Biochemist: The target is a putative lambda repressor-like DNA-binding protein from Thiomonas.

Target sequence: MARKNNSMNATTHEAPAPITHWSGNFDKTQAHRPGGLLMAALVQCASERGQSMHEMAEAIGYSYPYLNLLIAGTRRVDQISDDFAQACALYLRVPRMTVLQLAGRIRPQDLFEPDLFHARALEPAMRFVAEDIMWGHLLTAELRASKAETQYCIVKLYEAATGKTLLPMELQARTLAREVHAMKRQLVKRRAALKRTQDSTAN

Starting minibinder: MSMDELIDELEDELRERARKGDRRAEIYLKALKIFKERGNPTVLHLLLEAIVSSEDPDVAFKLFRIMRRYFE

All structures and outcomes here are computed predictions, with no laboratory measurement behind them.

The binder's K30, in helix 2, rests against target W135 and L138. What does K30R do to binding strength?

Structural biologist: Predicted strength is essentially unaffected, so lysine stays. Arginine keeps those neighbours and hydrogen-bonds to the target's M134 backbone, but binder R24 loses its salt bridge to target E142. Gain and loss may cancel.

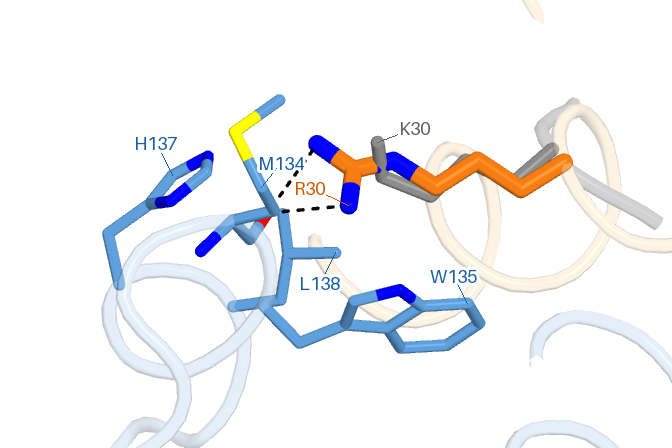
K30R near target M134, W135 and L138, with the old side chain gray, the new one orange and target residues blue. Each close-up shows one of several predicted models, with close polar atoms joined by dashes; the text follows the consensus of the predictions, so the two can differ.

Biochemist: Binder F61, in helix 4, touches target I19, W22 and Q44. Does F61M favour or disfavour binding?

Structural biologist: It strongly favours predicted binding, and this variant becomes the incumbent, the design that further replacements build on. Methionine lies against target L37, A40 and A41, and its backbone hydrogen-bonds to target Q44, which binder R65 now also touches. A flexible hydrophobic chain probably fits this helical surface better than a rigid ring.

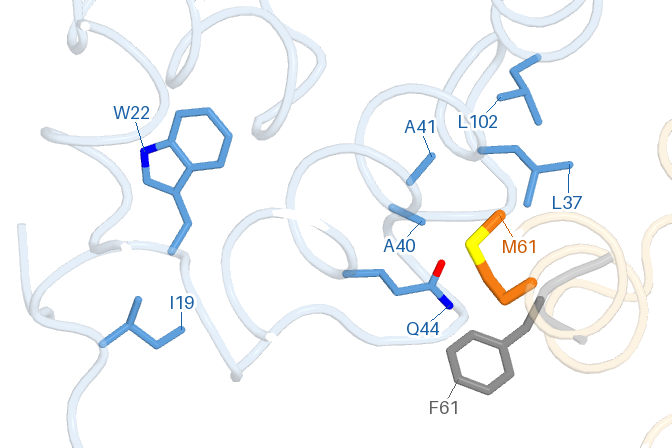
F61M among target I19, W22, L37, A40, A41 and Q44.

Biochemist: Binder A60 touches target L37, beside M61 on that same patch. Is the A60K and M61Q variant predicted to be the better binder?

Structural biologist: No, it is predicted far worse and is dropped. It cannot be placed reliably on the target, so its contacts are unknown. Charged and polar groups plausibly suit this hydrophobic patch poorly, though either replacement could be responsible.

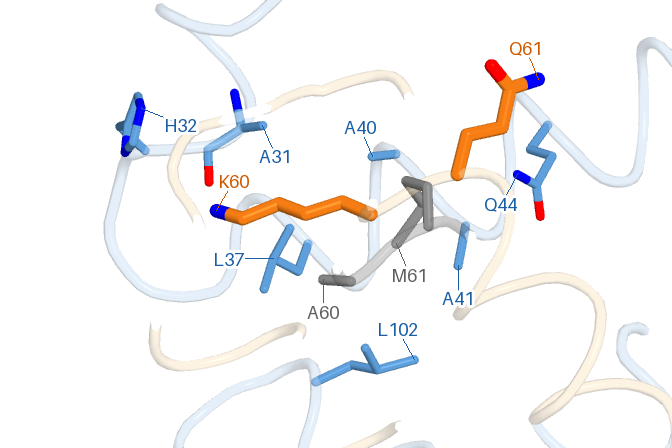
A60K and M61Q laid onto the earlier design's pose, near target L37, A40, A41 and Q44.

Biochemist: Binder R23 meets target L138 and T140, while binder F64 nestles among target A41, L92, V94, T98 and L102. After R23E and F64D, does the binder attach better?

Structural biologist: No, it is expected to attach far less well, and the incumbent stands. Again no trustworthy arrangement emerges. Putting a carboxylate into the phenylalanine's largely hydrophobic pocket is the likely problem, but the charge reversal at 23 may contribute.

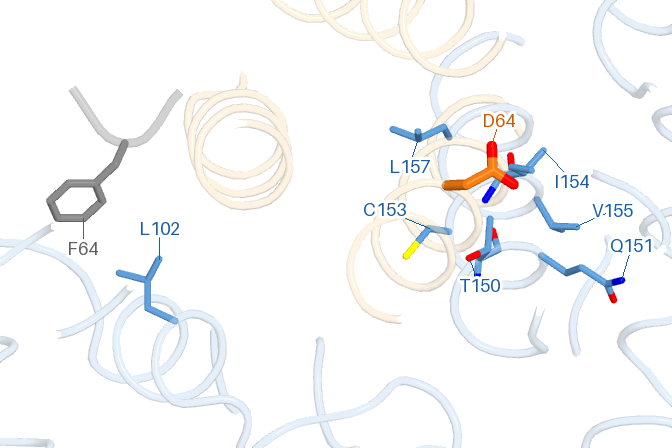
F64D laid onto the earlier design's pose, with target L102, C153, I154 and L157 drawn.

Biochemist: Binder V52, in helix 3, contacts target L37, and the binder's terminal E72 grazes target R93. Do V52F and E72Q compromise recognition?

Structural biologist: No, modelled recognition is about the same, and neither is kept. Both new residues retain the old partners. Elsewhere, binder L46, P57 and R65 gain contacts while F64 and M67 lose touch with target T98, suggesting an even trade.

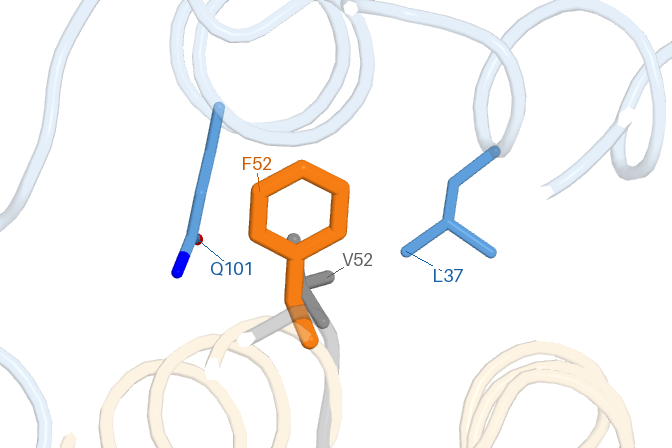
V52F beside target L37 and Q101.

Biochemist: In the binder's helix 2, Y28 has no consistent target contact, and I34 touches target A160 and A161. Is Y28F with I34L a favourable change?

Structural biologist: It is neutral in the prediction, so the incumbent remains. Leucine reaches the same alanines, F28 stays out of the interface, and binder R68 picks up target L92. These conservative replacements seem to preserve the fit.

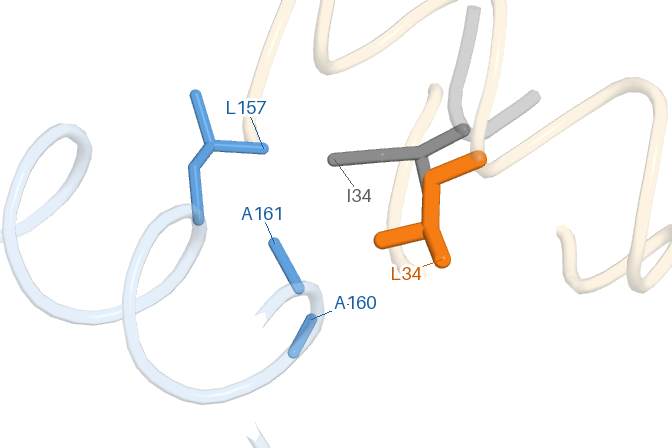
I34L beside target L157, A160 and A161.

Biochemist: Binder A31, also in helix 2, sits against target L157. How does A31G affect binding strength?

Structural biologist: Computed strength increases, and A31G joins the incumbent. Glycine only brushes L157, while binder E49 gains contact with target R107. Removing the methyl might let the helices settle differently, but the contacts offer no clear explanation.

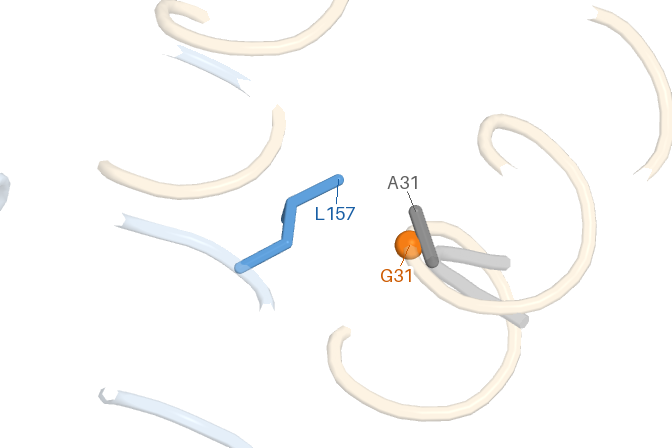
A31G opposite target L157.

Biochemist: Binder R38, further along that helix, hydrogen-bonds to the target's A160 backbone. Does R38K favour or disfavour binding?

Structural biologist: It is predicted to do neither, and arginine stays. Lysine makes the same bond, so either donor apparently serves.

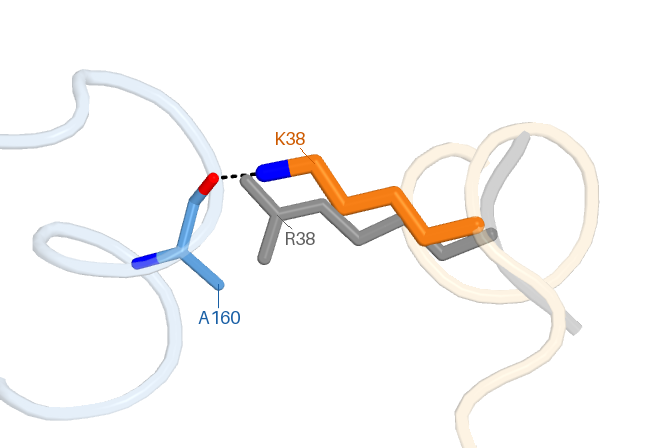
R38K next to target A160.

Biochemist: Binder A60 rests on target L37. Is the A60Y variant predicted to bind better?

Structural biologist: No, it is predicted far worse, so alanine is retained. Tyrosine touches target L37 and L102 and hydrogen-bonds to the L37 backbone. However, binder H45, L48 and E49 lose their respective contacts with target M97, Q101 and R107. The ring probably wedges helix 3 away, and bulk may also have mattered with A60K.

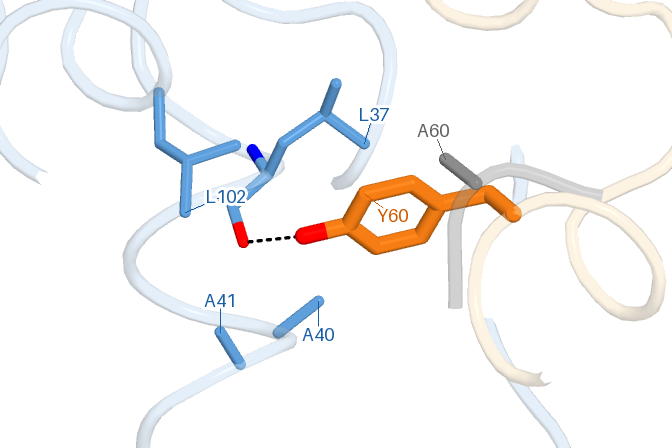
A60Y among target L37, A40, A41 and L102.

Biochemist: Binder I34 lies against target A160 and A161. Does the binder attach better after I34W?

Structural biologist: No, it attaches less well in the model, and isoleucine stays. Tryptophan keeps both neighbours and adds a hydrogen bond to the A160 backbone, but distant binder F71 loses target V94. Since leucine is tolerated, the much larger ring may be shifting the binder.

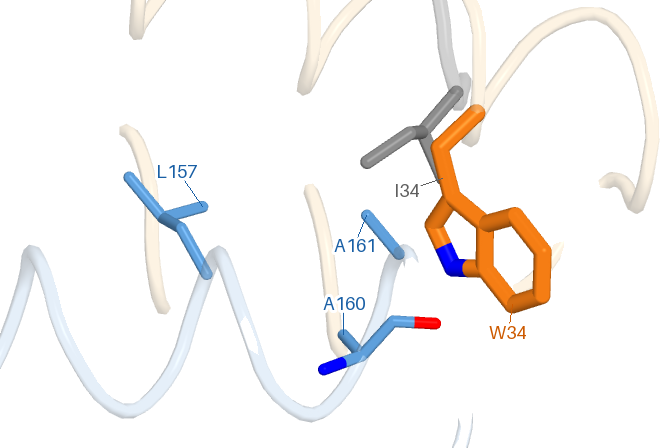
I34W against target L157, A160 and A161.

Biochemist: In the incumbent, R23 of helix 2 hydrogen-bonds to the target's H137 backbone, and F71 of helix 4 touches target V94 and P95. Do R23S and F71Y compromise recognition?

Structural biologist: No, predicted recognition improves, and both are carried forward. Serine hydrogen-bonds to target T140 and touches L143, while tyrosine keeps the phenylalanine's partners. Binder I27, V43 and H45 gain contacts as R24, E26 and I34 lose some. A short polar residue may let helix 2 sit closer to the target's T140 loop, but the two effects are not separated.

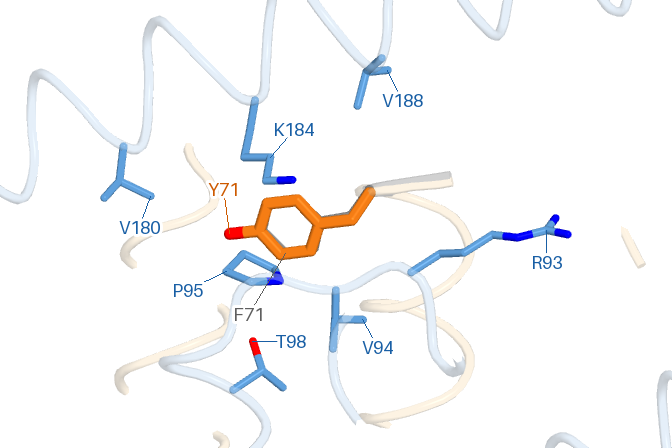
F71Y near target R93, V94, P95 and T98, with the old binder laid onto the new pose.

Biochemist: In helix 3, binder E49 hydrogen-bonds to target Q101 and touches the target's R107, P108 and like-charged E149. Binder S53 also meets E149, and its backbone bonds to target K147. Is E49L with S53D favourable?

Structural biologist: It is computed as neither favourable nor harmful, and is not adopted. Leucine trades the glutamate's contacts for target I106. Aspartate forms a salt bridge with target K147 but sits near E149, so the pair may just relocate the repulsion.

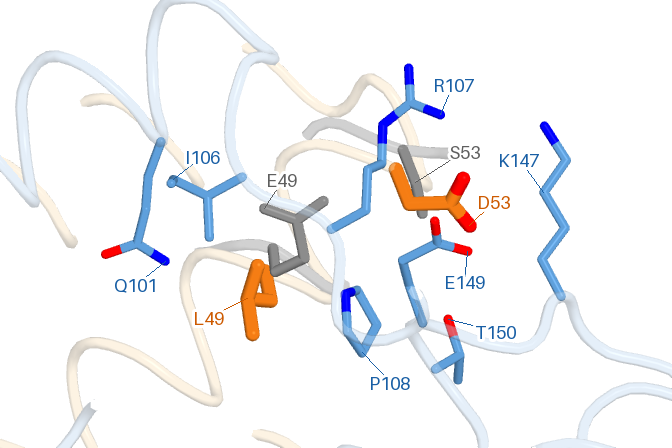
E49L and S53D with target Q101, I106, R107, P108, K147 and E149.

Biochemist: Binder S23 bonds to target T140 and touches L143, while binder L47, in helix 3, skims target C153 and L157. What is the impact of S23R with L47W?

Structural biologist: Predicted binding strength decreases sharply, and the incumbent holds. Arginine touches target L138 and T140 without the hydrogen bond, and tryptophan presses on target L157, which binder I34 loses. Several contact shifts seen with serine are reversed. Losing serine and crowding position 47 could both contribute.

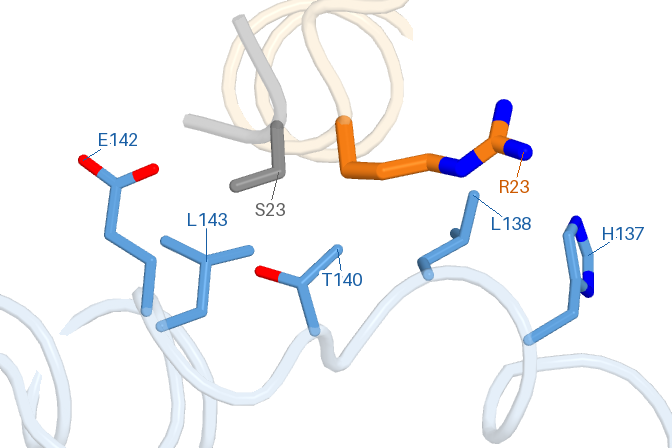
S23R beside target L138, T140, E142 and L143.

Biochemist: Binder R24, in helix 2, hardly reaches target L143 and T150. Binder E49 still bonds to target Q101, close to E149. Do R24Y and E49M favour or disfavour binding?

Structural biologist: They favour it in the prediction, and both enter the incumbent. Tyrosine spreads over target E142, L143, S146 and T150. Methionine gives up the Q101 bond, keeps target R107, P108 and E149, and adds L111. Fuller packing and relief of repulsion are plausible reasons, though neither replacement can be credited alone.

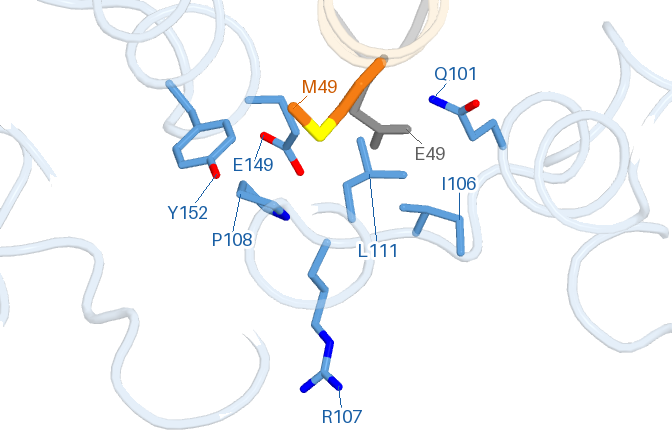
E49M among target Q101, R107, P108, L111 and E149.

Biochemist: Binder G31 is only just within reach of target L157, and binder A50, in helix 3, touches target T150 and C153. Is the G31V and A50Y variant the better binder?

Structural biologist: No, it is predicted much worse and is set aside. Valine contacts target W135 and L157, and tyrosine keeps the alanine's partners. Yet binder Y24 loses target S146, and binder I34 loses L157. Larger residues at these close approaches may prop the surfaces apart.

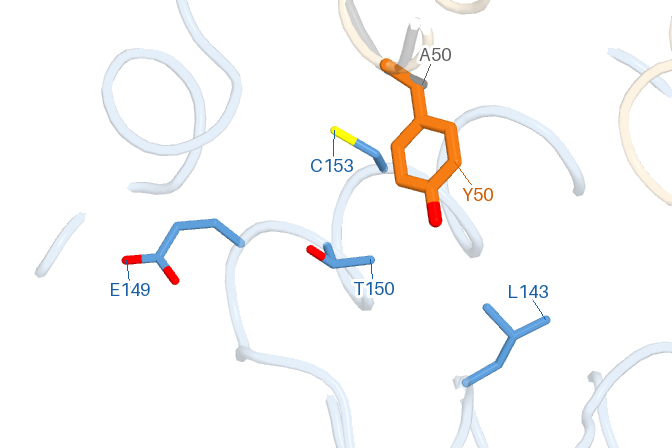
A50Y with target L143, E149, T150 and C153.

Biochemist: From the same G31 near target L157, and A50 on target T150 and C153, does the binder attach better after G31M and A50Y?

Structural biologist: No, modelled attachment is far weaker, and neither is kept. Methionine meets target L157, and tyrosine meets target P108 and C153. Binder Y24 loses target E142 and S146, and binder I34 again loses L157. A50Y is the shared suspect, but both variants also enlarge position 31, where even alanine fares worse than glycine.

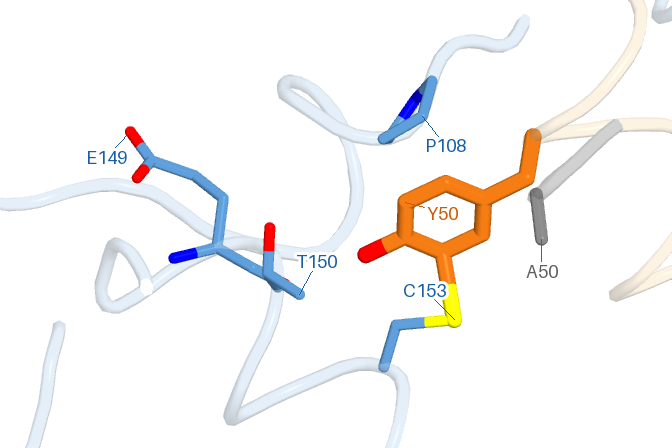
A50Y with target P108, E149, T150 and C153.

Biochemist: Binder L47 lightly contacts target C153 and L157, and binder E55, in a loop, bonds through its backbone to target H32. Do L47F and E55D compromise recognition?

Structural biologist: Yes, predicted recognition is severely compromised, so the incumbent stays. Phenylalanine leans on C153 and L157, and aspartate touches H32 without the hydrogen bond. Binder S23 loses its bond to target E142, and binder M61 loses target L37. Either crowding or an altered loop could unseat the binder.

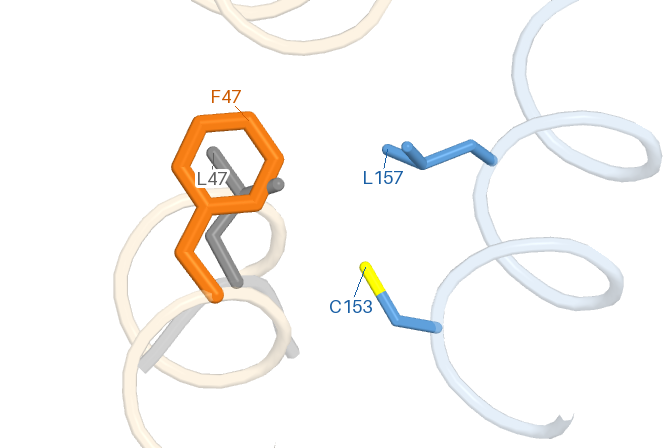
L47F facing target C153 and L157.

Biochemist: Binder I34 now touches target L157 and A160, with binder L47 still grazing target C153 and L157. Is I34L with L47F a favourable change?

Structural biologist: No, it is predicted to be strongly unfavourable and is dropped. Leucine meets target A160 and A161, while phenylalanine has no lasting target contact. Binder V43 loses target L157 and binder M49 loses target E149, although binder E55 gains a salt bridge to target K147. I34L is tolerated in an earlier variant, whereas every variant with an aromatic at 47 fares badly. The ring may disturb the binder's own packing, though it is never tested alone.

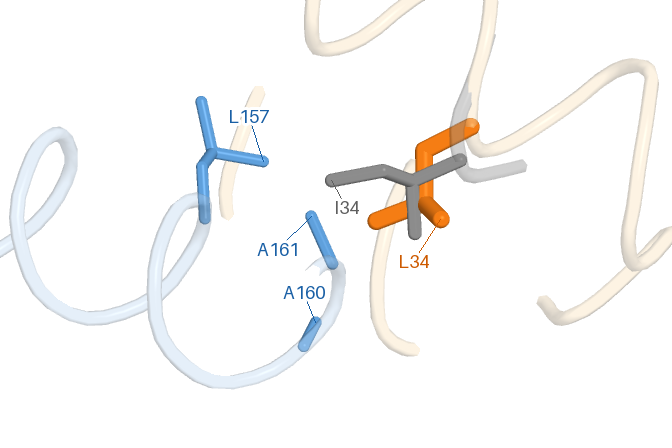
I34L near target L157, A160 and A161.

Biochemist: Which design is best overall?

Structural biologist: The incumbent carrying R23S, R24Y, A31G, E49M, M61 in place of F61, and F71Y. It is predicted to bind far better than the start, with a confidently modelled interface.

Final sequence: MSMDELIDELEDELRERARKGDSYAEIYLKGLKIFKERGNPTVLHLLLMAIVSSEDPDVAMKLFRIMRRYYE

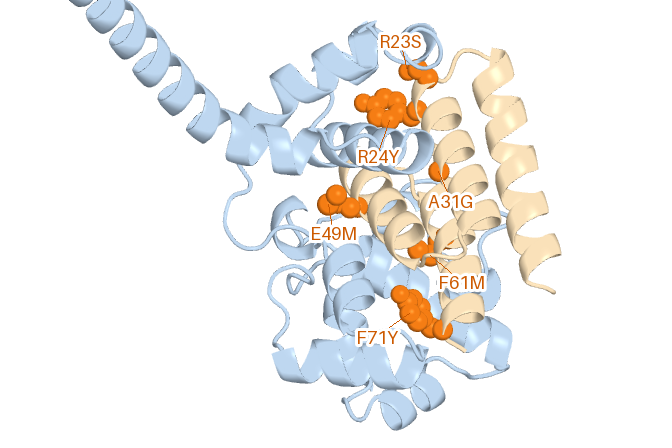
The whole final complex, with the target pale blue, the binder pale orange and side chains that differ from the start as orange spheres.

Biochemist: What does this target want from a binder?

Structural biologist: The predictions favour a mostly hydrophobic face across three helices. On binder helix 4, that means flexible M61 against target L37, A40 and A41, F64 in the pocket by target L92 and L102, and an aromatic at 71 over target V94 and P95. Salt bridges flank these, from binder D58 to target K28 and from binder R65 and R68 to target E48.

On binder helices 2 and 3, they favour glycine at 31, a medium aliphatic residue at 34 and a hydrogen-bond donor at 38. Small polar S23, aromatic Y24 and uncharged M49 also appear suitable, though each is supported only by paired replacements.

They disfavour large rings at binder positions 34 and 60. Paired replacements also warn against charge at 60 or 64, polarity at 61, aromatics at 47 and extra bulk at 31 and 50. Here a bigger side chain often gains local contacts while the rest of the modelled interface suffers.